# Editing a nanobody against a GHKL domain-containing protein

The target is a GHKL domain-containing protein from Bacteroidota, possibly just one domain of it.

Target sequence: MALKDVYDFYQRMEDEKVILSFKGEFSAELLTSILHIMESKMIELSIPMQMKKRVFNVLVECFQNLYHHIDISAAEIPMVEAKNAAIVMVKYVDEKILVLTGNYIPRSSTDELKKKLVLVNELDQKELKELYQQRLLHNSVSKKGTAGLGIIDIARKSKNELGYEFIEVDDKYSFFCLSIVIE

Starting nanobody: QVQLVESGGGLVQAGGSLRLSCAASGSITRIYSMGWYRQAPGKERELVAAILLRGSIIYADSVKGRFTISRDNAKNTVYLQMNSLKPEDTAVYYCNFSALKKNSSSLYLESYWGKGTPVTVSS

Modelled complex:
Amino acid sequence: MALKDVYDFYQRMEDEKVILSFKGEFSAELLTSILHIMESKMIELSIPMQMKKRVFNVLVECFQNLYHHIDISAAEIPMVEAKNAAIVMVKYVDEKILVLTGNYIPRSSTDELKKKLVLVNELDQKELKELYQQRLLHNSVSKKGTAGLGIIDIARKSKNELGYEFIEVDDKYSFFCLSIVIE
Amino acid sequence: QVQLVESGGGLVQAGGSLRLSCAASGSITRIYSMGWYRQAPGKERELVAAILLRGSIIYADSVKGRFTISRDNAKNTVYLQMNSLKPEDTAVYYCNFSALKKNSSSLYLESYWGKGTPVTVSS
């Protein structure tokens, strides 16, 4: 990697209005640090209290979803490389906070996850609450741990349609991108 | 009690067509999804197609353009039109409804499955 690439990345993040970006393995300590950094950033940007609370709630859910999903994926499929790392990006554009996440998932999981994303995007808050409560109550013996993704809770807390993409990486993995708008 | 009854499976030559149907009997409410899954021998069950509460449709990439899902909400019935069938489409096809079950004291989400209908596509 040439040192010029560092400048190119910096310029790209400035152009995209990125206020925080992290790539790596996630932990509870990392989440705590990221929340502290985000609090400072949101104070600098004069973000209203209610919006700050929603950003924190969404970030916590995203991290829990990434942390739990990464652990389940590692146990489910042998890893040749460290495919359990993830990226989190936060942008501030037009008085909106955009939380963007990316992580690897098994290709066999893409269709079921897509079905869940399409479903939550068409449901209203009352229906999302029903699904969230039923998921907690009927903690089924799902053998693959898909119950741990938390997409329903992320949708419920963001109150906006979720953006998503699935990028084919190889014959075993896709890269799942999630975009959450908070306003 | 709710039962799902599939029909329309069978043996067909490559390039041929089949139409699967699945009707729910019994009392269910607010169907969040109706769909078809399939399982070939030695493989995990996979989603083929689903139609959601407000009409959004999902297809597996392997069947896009060849399969068409539709429903009749008045009859609680879902259909799968399978055209241009290939030997790799050979599997047991399962109907699935995800719906809220209502009883006198509670409302809860249930996943209902049919017994499966075999589809064999010969080369």

The site is mostly helical, running from target D111 to H138, with L123 and D124 in a loop and E168 on a strand. Numbering is sequential along each chain, not an antibody scheme. All structures and changes in binding here are computed, not measured. Each variant is made from the best design so far, called the parent, and compared with it.

## I58V

In CDR2, I58 rests against target K115 and V118. Is the variant with I to V at position 58 affinity-enhancing, affinity-reducing, or neutral?

Prediction: Affinity-enhancing, and it becomes the parent. V58 touches target K114 and V118, while binder L53 gains contact with L123, S56 gains a backbone hydrogen bond to E122, and Y32 loses L119. The smaller side chain may let CDR2 settle closer.

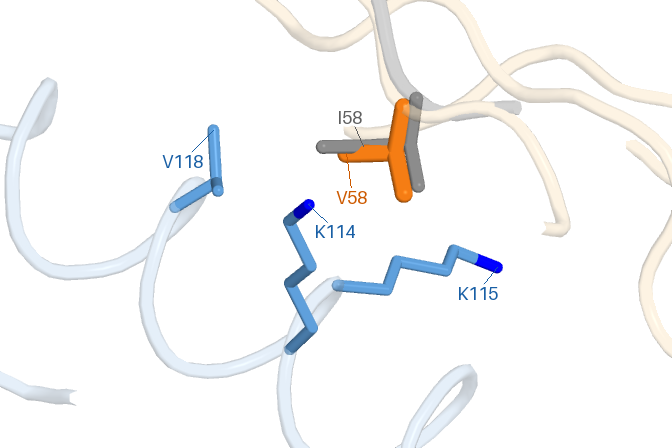
I58V beside target K114, K115 and V118, with the old side chain gray, the new one orange and target residues blue. These views use one predicted model apiece and draw its polar contacts as dashes; some don't hold up in repeat predictions, and the text doesn't count them.

## S98E

In CDR3, S98 has no steady target contact. Is the variant with S to E at position 98 predicted to be the better binder?

Prediction: Yes, predicted better, and the edit is carried forward. E98 only grazes target R135. Opposite charges may help, but so faint a contact leaves the reason uncertain.

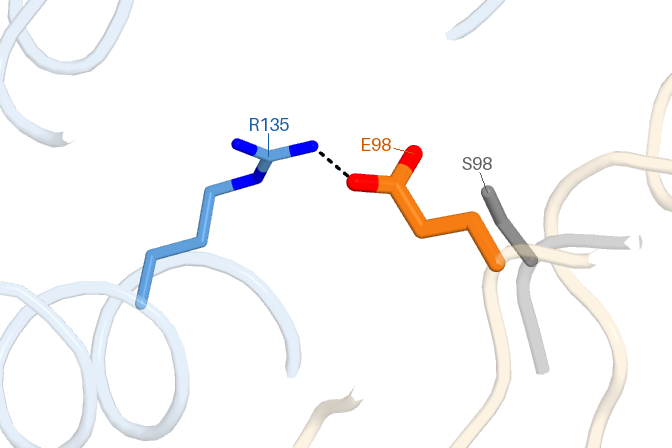
S98E with target R135.

## L100I

In CDR3, L100 lies against target E130 and Q134. True or false: L to I at position 100 strengthens binding.

Prediction: False; binding gets weaker, so L100 stays. I100 keeps E130 but loses Q134, perhaps because branching nearer the backbone alters its reach.

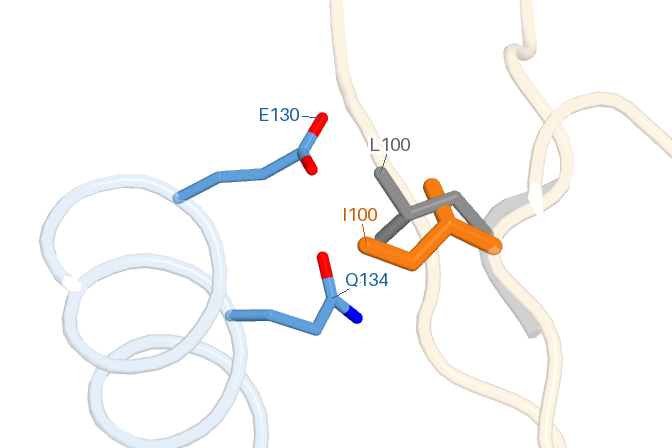
L100I with target E130 and Q134.

## Y32L

In CDR1, Y32 touches target L123 and hydrogen-bonds to E130. What's the likely effect of Y to L at position 32?

Prediction: Likely a large loss in binding; Y32 stays. L32 meets target L119 instead, and binder L53 loses L123. New contacts elsewhere, S56 with target E122 and L107 with E130, apparently cannot replace the ring and its hydroxyl.

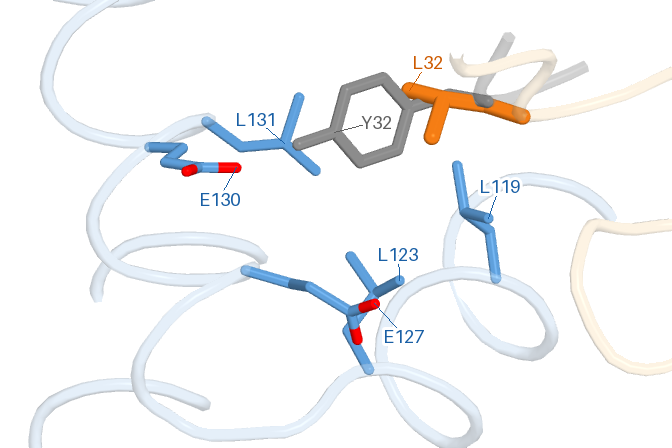
Y32L with target L119, L123, E127, E130 and L131.

## Y32N

The parent's Y32 bridges target L123 and E130. With Y to N at position 32, is binding increased, decreased, or unchanged?

Prediction: Greatly decreased, and the edit is dropped. The variant cannot be placed reliably on the target. Since both nonpolar leucine and polar asparagine fall short, the position probably needs tyrosine's combination of reach, ring and hydrogen bonding.

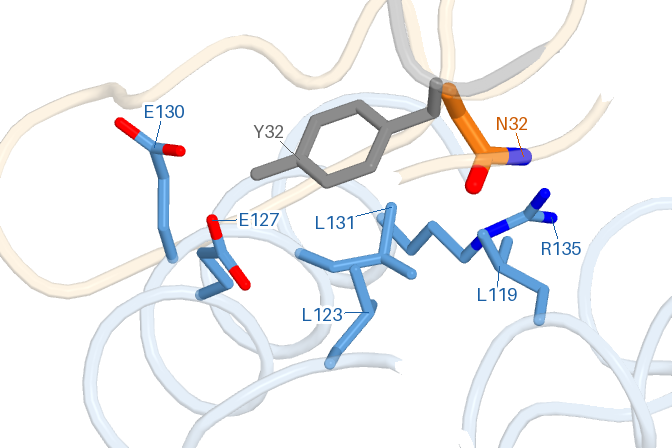
Y32N overlaid on the parent's pose, with target L119, L123, E127, E130, L131 and R135.

## L52I

In CDR2, L52 nestles against target K115, V118 and L119. Classify L to I at position 52 as affinity-enhancing, affinity-reducing, or neutral.

Prediction: Affinity-reducing, so L52 remains. I52 trades target K115 for E122; binder S56 leans on E122, and L53 loses L123. The side chains are equal in size, so shape probably matters.

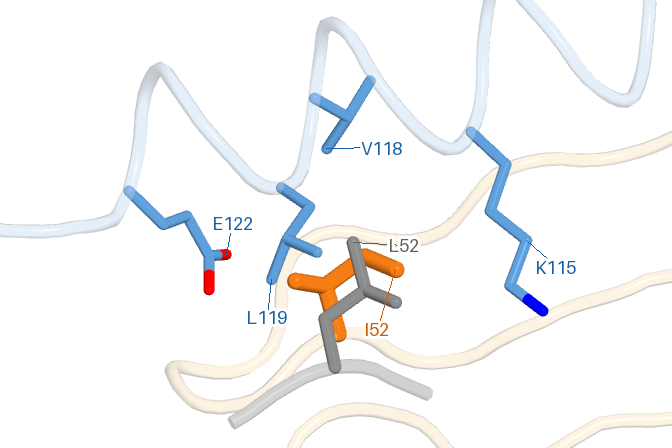
L52I with target K115, V118, L119 and E122.

## R54Y

In CDR2, R54 forms salt bridges with target D124 and E127, and holds E122 through packing and backbone hydrogen bonds. Is R to Y at position 54 predicted to give the better binder?

Prediction: No, predicted far worse; R54 stays. Y54 still holds E122 and hydrogen-bonds to E127, but the salt bridges vanish. Binder L53, S56 and Y108 lose contacts, and D61 nears the like-charged target D111. A neutral ring seems a poor match for this acidic patch.

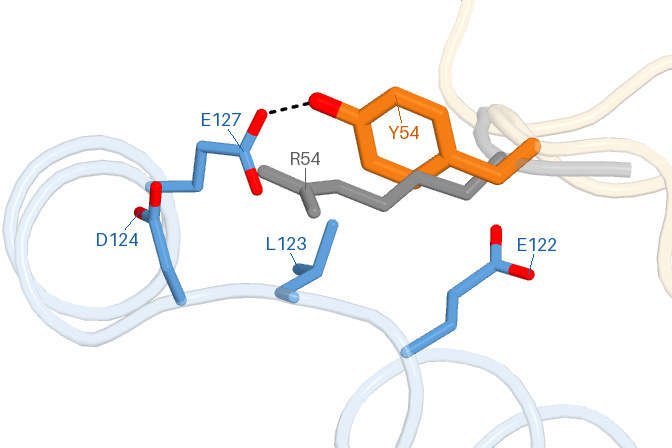
R54Y with target E122, L123, D124 and E127.

## R54M

The parent's R54 sits among target E122, D124 and E127. True or false: R to M at position 54 strengthens binding.

Prediction: False; binding gets much weaker, and the parent stands. No dependable bound arrangement emerges. Methionine is long and flexible but uncharged, which again points to the lost charge.

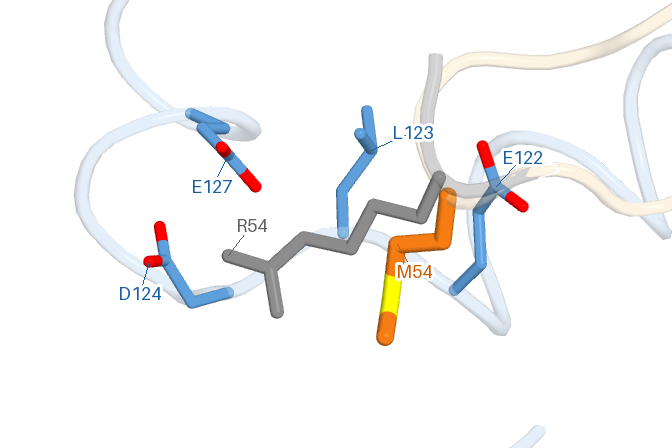
R54M overlaid on the parent's pose, with target E122, L123, D124 and E127.

## R54K

R54 pairs with target D124 and E127 while gripping E122. What's the likely effect of R to K at position 54?

Prediction: Likely no real change, so the parent keeps R54. K54 retains E122 and the E127 salt bridge, though the D124 bridge goes and binder Y108 leaves H138. Together, the variants here suggest that positive charge matters more than which residue supplies it.

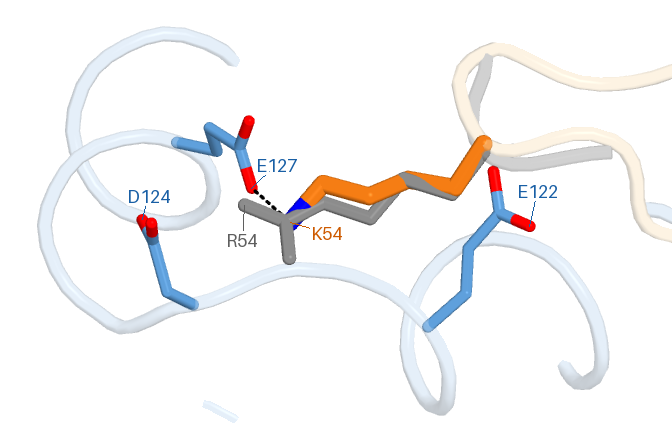
R54K with target E122, D124 and E127.

## S33N

In CDR1, S33 hydrogen-bonds to target K115. Classify binding after S to N at position 33 as increased, decreased, or unchanged.

Prediction: Sharply decreased; S33 is kept. The modelled complex is too uncertain to read. Asparagine can also hydrogen-bond, so its extra bulk may be the problem.

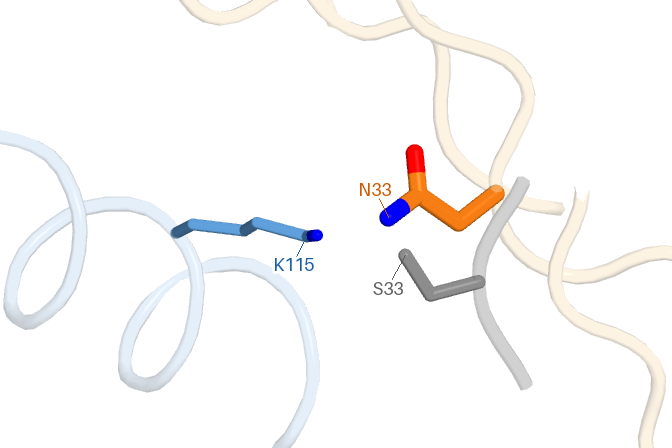
S33N with target K115.

## Y108R

In CDR3, Y108 leans on target H138. Is Y to R at position 108 affinity-enhancing, affinity-reducing, or neutral?

Prediction: Neutral, and the parent is unchanged. R108 leaves H138 and only brushes target Q134, suggesting that the ring's contact contributes little.

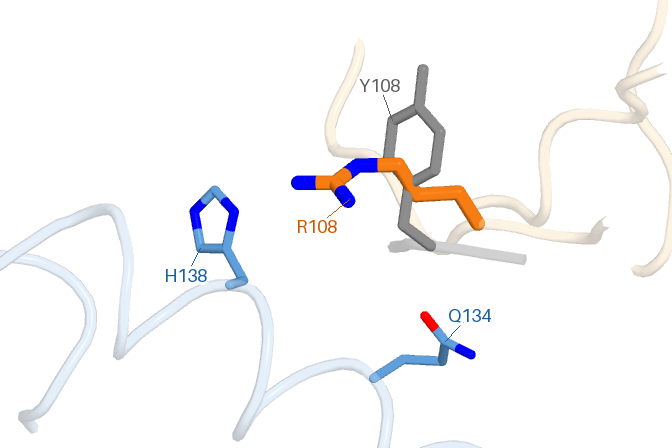
Y108R with target Q134 and H138.

## S56R

In CDR2, S56 hydrogen-bonds to target E122 through both backbone and side chain. Is the variant with S to R at position 56 predicted to bind better?

Prediction: No, predicted far worse, so S56 remains. The variant finds no trustworthy placement. Although arginine complements glutamate in charge, it may be too large for this close approach.

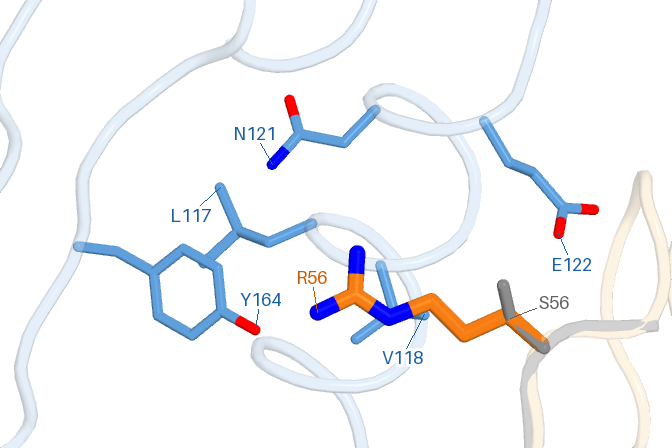
S56R overlaid on the parent's pose, with target L117, V118, N121, E122 and Y164.

## L52T

The parent's L52 covers target K115, V118 and L119. True or false: L to T at position 52 strengthens binding.

Prediction: False; binding weakens, and L52 stays. T52 keeps L119 and hydrogen-bonds to target E122, but gives up K115 and V118. Binder S33 loses K115, L53 loses L123, and R54 loses D124. Like isoleucine, threonine branches next to the backbone, which may fit this surface poorly.

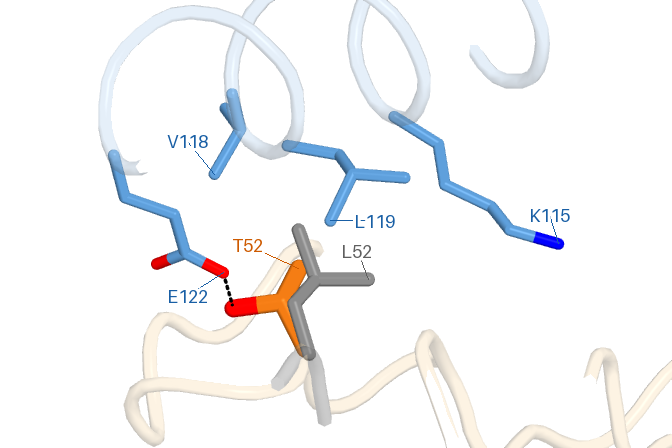
L52T with target K115, V118, L119 and E122.

## Y108K

The parent's Y108 contacts target H138. What's the likely effect of Y to K at position 108?

Prediction: Likely no real change; Y108 is retained. K108 merely skims target Q134, as arginine does, so this position appears tolerant.

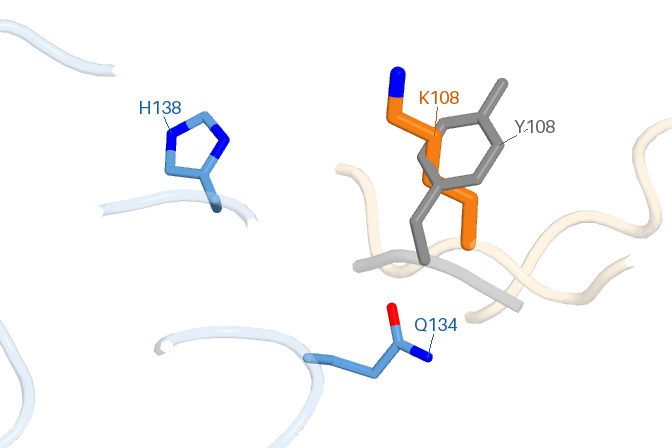
Y108K with target Q134 and H138.

## R30Y

In CDR1, R30 forms a salt bridge with target E130. Does R to Y at position 30 leave binding increased, decreased, or unchanged?

Prediction: Greatly decreased, and R30 stays. No bound position can be assigned with confidence. Losing the charge pair is a plausible cause, though the ring's shape could also contribute.

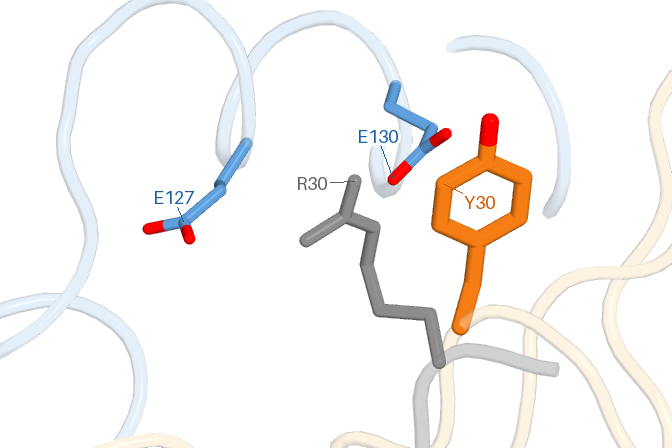
R30Y overlaid on the parent's pose, with target E127 and E130.

## The final design

The best design carries I to V at position 58 and S to E at position 98. It is predicted to bind far better than the starting nanobody, with moderate confidence in the modelled interface.

Final sequence: QVQLVESGGGLVQAGGSLRLSCAASGSITRIYSMGWYRQAPGKERELVAAILLRGSIVYADSVKGRFTISRDNAKNTVYLQMNSLKPEDTAVYYCNFEALKKNSSSLYLESYWGKGTPVTVSS

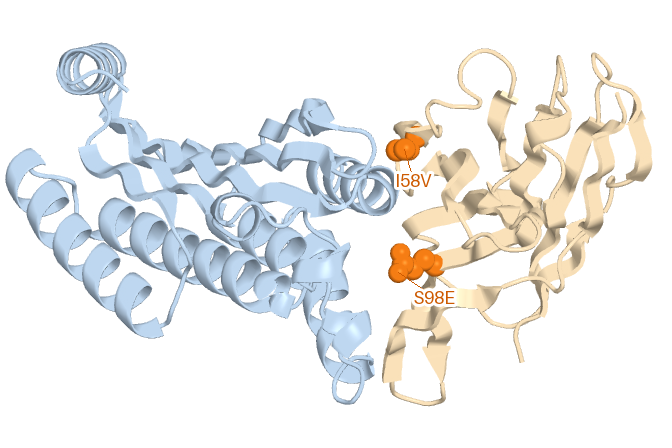
The whole final complex, with the target pale blue, the binder pale orange and side chains that differ from the start as orange spheres.

## What this target wants

The predictions favor positive charge facing the target's acidic residues: R or K at binder position 54, near E127, and R at 30, opposite E130. They favor Y at 32, spanning target L123 and E130, L at 52 over target K115, V118 and L119, and L at 100 against E130 and Q134. Small side chains suit binder positions 33 and 56, where serines hydrogen-bond to target K115 and E122. V is preferred to I at binder position 58, and E to S at 98, while 108 accepts Y, R or K.

The predictions argue against removing the charge at binder position 30 or 54, shortening 32, enlarging 33 or 56, and branching next to the backbone at 52 or 100.